The target was a bacterial cupin domain-containing protein.

Target sequence: MQEQFNPENASSGSTNRRSSGLEKVNLADAVESVGSYWSPMIVGELNGQLVKVAKLHGEFLWHHHEQEDELFLVLKGTLLMRLRDREVRIEAGEFFIVPRGVEHLPIAEQEVHLLLFEPASTLNTGNVRNERTLQELRRLE

Starting minibinder sequence: QEQREFERFLLEQLQNFEQELRQEAAASGSESLEKAAELARKLYDAVKNKASLAEVRRLGEEAYKSFGSSMRWGWLLSQAEKNAERQ

Modelled complex:
């Protein structure tokens, strides 16, 4: 309720236009509303891509995505991205793109806050595809 | 000590996941989400009852054939496999 710099202009086109897309998102606040580890929440969508935030802790599993490049941007903490031939440490304020087809293992030795940017068209978790997929995507309210 | 704490954390995460799936299934009427919740409960029971790695993997294969996977399910299944290997 504290963003009233220009109250007389508060109702100008930005208040109701999702297509104008000019509602900012505070990523720290958005991550605060994420309740479970490894449970991404959608905070934006553009050009068929989703912007998601997540909390990570522990080690995921080796996987790859056949059709998607994935951007991992670290908001807080350090993400260790293990690849088959090397490891990459990604610190807060940095990002790393995993191209499609590249196997990777994300590791968060301590809690990591993460922004993901990836296509909306694929709901799969990597190597396995079948006719049914769990499809539960939370959106920032 | 570490194994017991790991298992307790895993059980909490599985229970939370099952509860979230059941809430979403109730809101939407989705039979697929109801089945997903049942699988989450089965994995919880397997962990609690110290099921073998082979049994845990069988549950994972059932989920993939029926529902595919999500990032959270994939993580939880991986943790359950590690838990079974440690016992």
């Amino acid at each position: 309720m504290q963003e009233q710099f220009n109250p007389e202009n508060a109702s100008s086109g930005s208040t109701n236009r999702r297509s104008s897309g000019l509602e900012k998102v505070n990523l720290a606040d958005a991550v605060e509303s994420v309740g479970s580890y490894w449970s991404p929440m959608i905070v934006g969508e553009l050009n068929g891509q989703l912007v998601k935030v997540a909390k990570l802790h522990g080690e995921f599993l080796w996987h790859h995505h056949e059709q998607e490049d994935e951007l991992f941007l670290v908001l807080k903490g350090t993400l260790l991205m293990r690849l088959r031939d090397r490891e990459v440490r990604i610190e807060a304020g940095e990002f790393f793109i995993v191209p499609r087809g590249v196997e990777h293992l994300p590791i968060a030795e301590q809690e990591v806050h993460l922004l993901l940017f990836e296509p909306a068209s694929t709901l799969n978790t990597g190597n396995v595809r079948n006719e049914r997929t769990l499809q539960e995507l939370r959106r920032l309210e | 000590q570490e194994q017991r704490e790991f298992e307790r954390f895993l059980l909490e995460q599985l229970q939370n996941f099952e509860q979230e799936l059941r809430q979403e299934a109730a809101a939407s009427g989705s039979e697929s989400l109801e089945k997903a919740a049942e699988l989450a409960r089965k994995l919880y029971d397997a962990v609690k009852n110290k099921a073998s790695l082979a049994e845990v993997r069988r549950l994972g294969e059932e989920a993939y054939k029926s529902f595919g996977s999500s990032m959270r399910w994939g993580w939880l299944l991986s943790q359950a496999e590690k838990n079974a290997e440690r016992q």

All structures and binding outcomes here came from prediction, and none was measured.

Step 1. Y to F at position 64 and R to L at position 72 of the binder were predicted to disfavor binding relative to the starting design. Binder Y64 had only grazed target N130. Binder R72 had rested against target S36, hydrogen-bonded to it, and made a backbone-to-backbone hydrogen bond with target W38. The variant could not be placed reliably on the target, so its contacts were unknown and neither mutation could be singled out. Both were dropped.

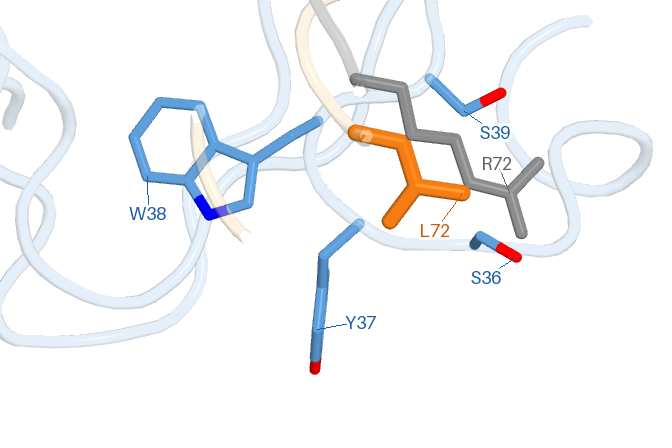
R to L at position 72 near target S36, Y37, W38 and S39, with the old side chain gray, the new one orange and target residues blue. Each close-up shows one of several predicted models, with close polar atoms joined by dashes; the description keeps to bonds found in a majority of the models.

Step 2. With M to Q at position 71 and Q to N at position 79 in place, the binder was predicted to underperform the starting design. Binder M71 had nestled against target W38, P40 and F60, while binder Q79 had hydrogen-bonded to the backbone of target E59. No dependable pose emerged, and the pair was discarded. Glutamine may have been too polar for that hydrophobic patch, or asparagine too short to reach the backbone.

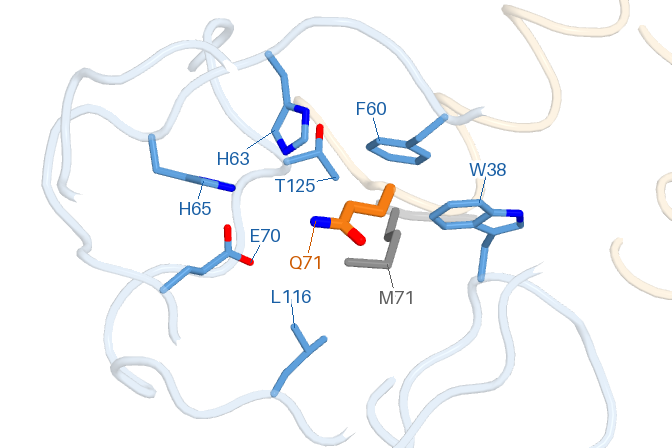
M to Q at position 71, overlaid on the earlier pose near target W38, F60, H63 and L116.

Step 3. The variant with E to F at position 20 and M to L at position 71 showed a loss in predicted affinity and was set aside. Its position on the target was uncertain. Binder E20, in helix 1, had hydrogen-bonded to target S36, which a phenylalanine side chain could not do. Leucine kept position 71 hydrophobic, but its branched shape may have suited target W38, P40 and F60 less well than flexible methionine.

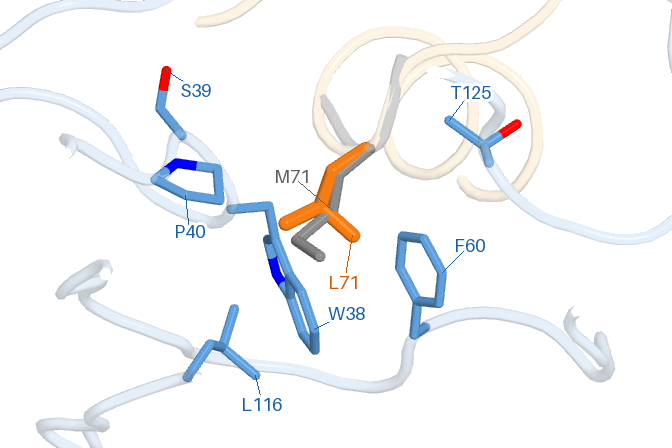
M to L at position 71, overlaid on the earlier pose near target W38, P40 and F60.

Step 4. The computed effect of Q to Y at position 13 and F to D at position 67 on binding was unfavorable, and neither was kept. Binder Q13 had brushed target Y37, and binder F67, in helix 3, had leaned on target L134. The new contacts could not be read with confidence. Putting a small charged group where a ring had met a leucine was one plausible cost.

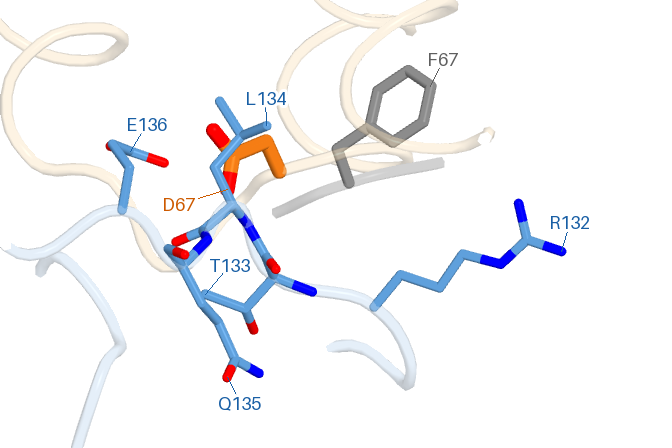
F to D at position 67, overlaid on the earlier pose near target R132, L134 and Q135.

Step 5. S to Y at position 66 with M to L at position 71 seemed to hurt predicted binding. Binder S66 had made only marginal contact with target R132, whereas binder M71 had sat on the hydrophobic patch. The variant gave no trustworthy pose and was dropped. Leucine at 71 had now appeared in two losing pairs, which suggested a preference for methionine without isolating it.

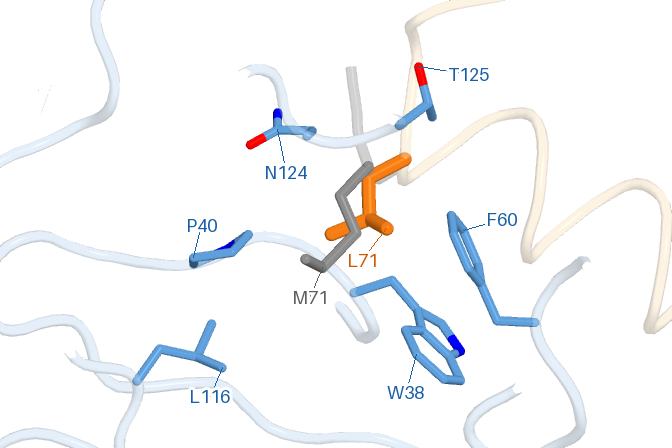
M to L at position 71 near target W38, P40, F60 and N124.

Step 6. The binder received E to R at position 24 and S to Q at position 70, and predicted binding declined. Binder E24 had lightly touched target E136, and binder S70, in the loop before helix 4, had skimmed target L134. These faint contacts did not explain the decline, and the variant had no reliable placement. The starting design remained the best design so far.

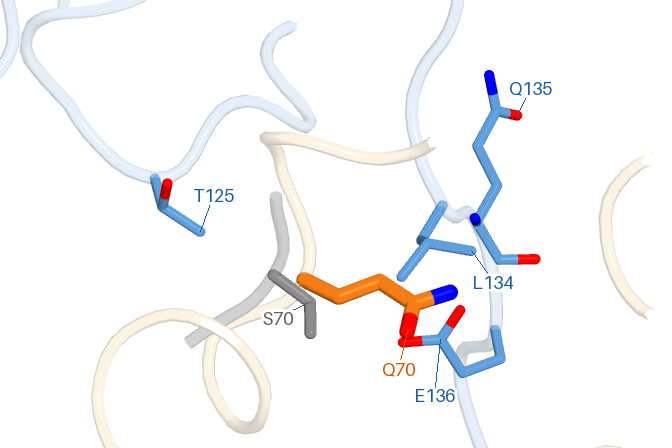
S to Q at position 70, overlaid on the earlier pose near target T125, L134 and E136.

Step 7. A to E at position 27 and F to E at position 67 disfavored binding in the model and were discarded. Binder A27 had no consistent target contact, while binder F67 had lain against target L134. The new pose was uncertain, but as in step 4, an acid may have been a poor substitute for that nonpolar contact.

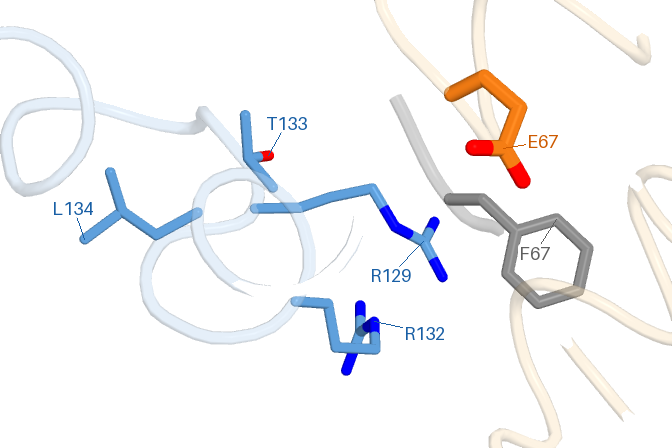
F to E at position 67 near target R129, R132, T133 and L134.

Step 8. Carrying F to M at position 9 and F to Y at position 67, the binder was expected to bind less well than the starting design. Binder F9 had met the ring of target Y37, and binder F67 had met target L134. No convincing pose was found, and the pair was dropped. Either losing the aromatic pairing or adding a hydroxyl near the leucine could have contributed.

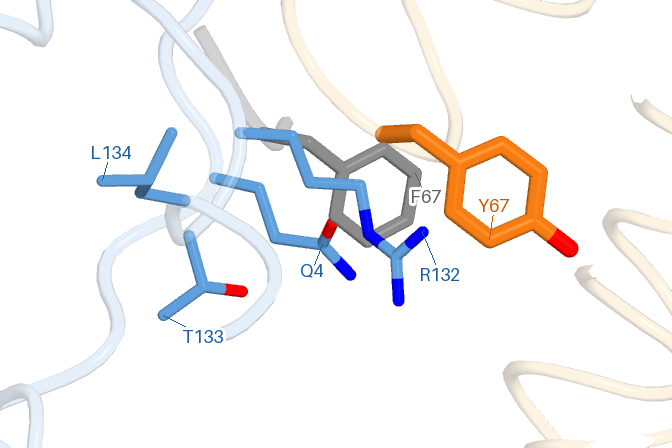
F to Y at position 67 near target R132, T133 and L134.

Step 9. The variant with S to N at position 70 and G to M at position 74 showed a gain in predicted affinity. Binder S70 had hardly reached target L134, and N70 now rested against it. Binder G74 had grazed target F60 and L61, and M74 made similarly light contact with target L61 and T125. The closer loop contact may have helped, as may replacing flexible glycine with a helix-favoring residue in helix 4. This became the best design so far.

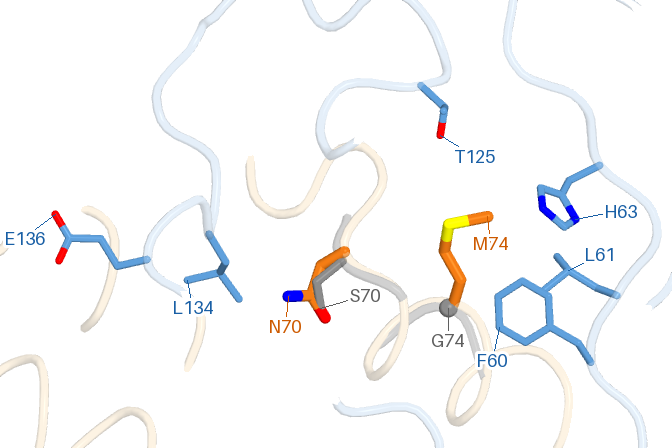
S to N at position 70 and G to M at position 74 near target F60, L61, T125 and L134.

Step 10. For L to D at position 33 and R to A at position 72, the computed effect on binding was favorable, and both were carried forward. Binder L33 had pressed against target L134, whereas D33 only brushed target Q135. Binder A72 gave up the arginine's contacts with target S36 but kept the backbone hydrogen bond with target W38, which needed no long side chain.

Elsewhere, binder E20 gained a hydrogen bond to the backbone of target S36, perhaps because alanine left more room. Binder N70 lost its packing with target L134, and binder Q79 its bond to the backbone of target E59. Given these losses, the contacts explained the gain only in part.

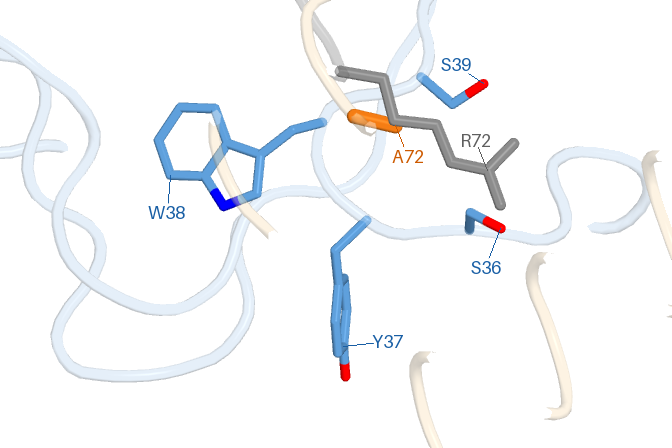
R to A at position 72 near target S36, Y37, W38 and S39.

Step 11. S to T at position 28 with L to T at position 77 seemed to help predicted binding, and both were kept. Neither binder position had a lasting target contact before or after, and binder M71 lost a contact with target N124. The contacts offered no explanation, though an adjustment among the binder's own helices was possible.

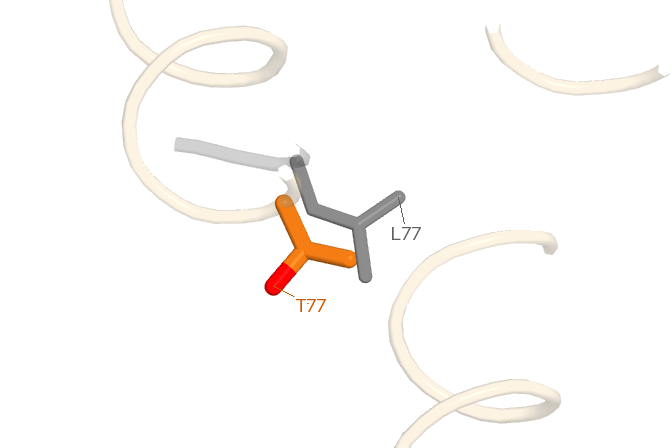
L to T at position 77, with no target residue close enough to be drawn.

Step 12. The mutations were A to G at position 36 and S to E at position 69, and predicted binding improved. Binder position 36 stayed at the fringe of target Q135. Binder S69 had skimmed target L123, N124 and T125, whereas E69 just reached target H65. Binder E20 lost a hydrogen bond to the backbone of target G35. A carboxylate near histidine could have been favorable, but the contact was too light to establish that. This became the best design so far.

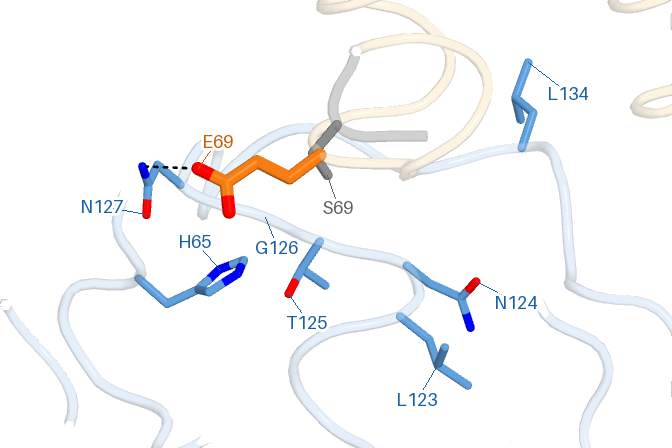
S to E at position 69 near target H65, L123, N124 and T125.

Step 13. E to A at position 2 and E to P at position 31 had a roughly neutral influence on predicted binding. Neither binder position engaged the target steadily with the old or new residue, which was consistent with the result. The mutations were not carried forward.

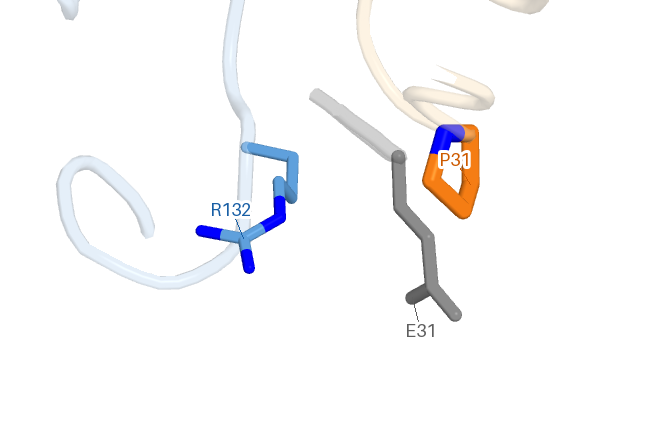
E to P at position 31, with target R132.

Step 14. With F to L at position 67 and W to Y at position 75, the binder was predicted to fall far short of the best design so far. Binder F67 by now lay against target Q135, as did L67. Binder W75 had spanned target Y37, W38 and F60 and hydrogen-bonded to the backbone of target E59. Y75 contacted target W38, E59 and F60 but lost both Y37 and the hydrogen bond.

Binder N16 also lost its hydrogen bonds to target S36 and the G35 backbone, and binder E20 its packing against G35. The smaller tyrosine probably could not replace the indole as both a broad surface and a well-placed donor, although position 67 may have contributed. The pair was rejected.

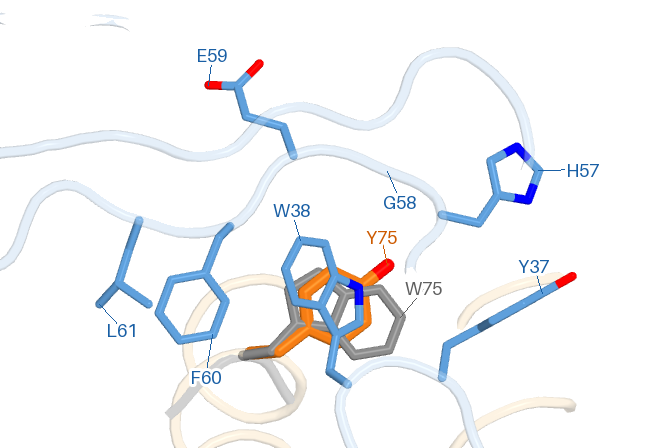
W to Y at position 75 near target Y37, W38, E59 and F60.

Step 15. The variant with F to L at position 17 and K to R at position 65 showed a large loss in predicted affinity and was dropped. Before and after, binder position 17 only grazed target S36, and position 65 only grazed target R132. Binder N16, however, again lost its hydrogen bonds to target G35 and S36. The neighboring F17 may have helped hold helix 1 in place for those bonds.

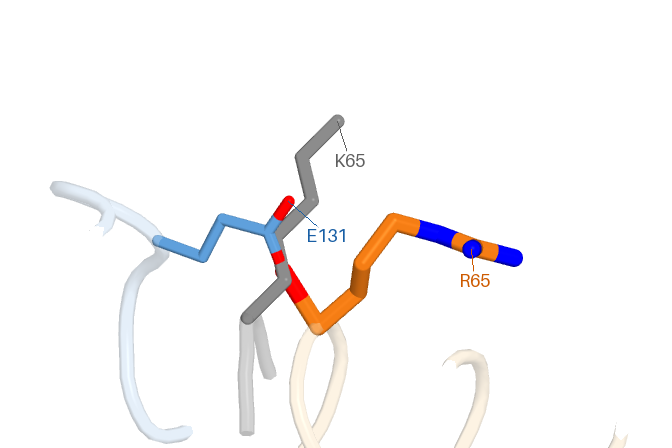
K to R at position 65 near target E131.

Step 16. The modelled effect of G to K at position 36 and K to R at position 82 on binding was strongly unfavorable. Binder K36 lacked the glycine's faint contact with target Q135, while binder R82 retained the lysine's salt bridge with target E59. The binder moved on the target: its E20 regained a hydrogen bond to the target G35 backbone, but its N16 lost the bonds to target G35 and S36, and its E24 no longer lay against target R138. Either larger side chain could have prompted the move, and neither was kept.

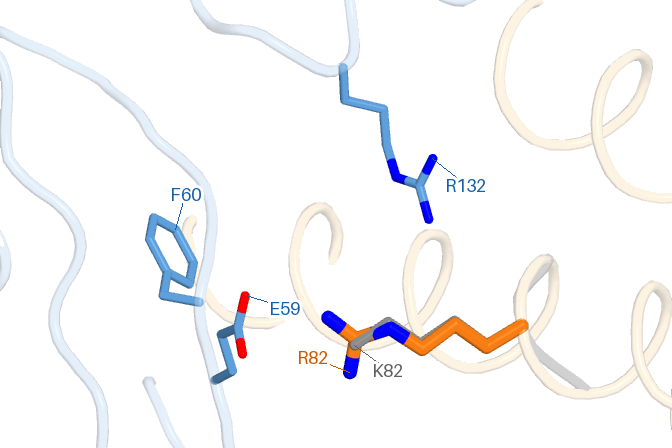
K to R at position 82 near target E59, F60 and R132, with the earlier binder overlaid on the new pose.

The best design overall came from step 12. It was predicted to bind far better than the start, with a confidently modelled interface, and carried the new residues T28, D33, G36, E69, N70, A72, M74 and T77.

Final sequence: QEQREFERFLLEQLQNFEQELRQEAAATGSESDEKGAELARKLYDAVKNKASLAEVRRLGEEAYKSFGENMAWMWLTSQAEKNAERQ

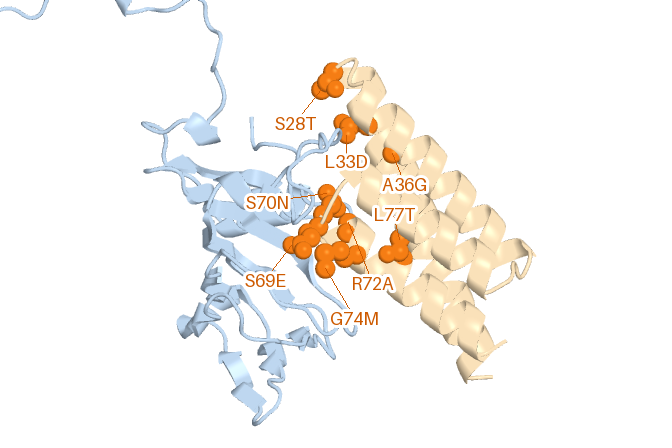
The whole final complex, with the target pale blue, the binder pale orange and side chains that differ from the start as orange spheres.

The predictions favored a hydrophobic center on binder helix 4, with M71 against target W38, P40 and F60, M74 against target F60 and L61, and W75 across target Y37, W38 and F60. A small alanine sufficed at binder position 72, where the backbone bonded to target W38. In the final model, binder W75 and Q79 hydrogen-bonded to the backbone of target E59, and the positive binder K82 paired with its side chain.

On helix 1, the favored design placed aromatic F9 against target Y37 and H57, polar N16 and E20 at target G35 and S36, and acidic E24 opposite target R138. Binder S32, F67 and W73 gathered around target Q135.

Because mutations came in pairs, each single preference remained an inference. The predictions favored keeping binder F17, F67, M71 and W75, and avoiding acids at 67, glutamine or leucine at 71, and a smaller ring at 75. They also favored preserving the hydrogen bonds of binder N16, which disappeared in every large loss even though N16 itself was never mutated.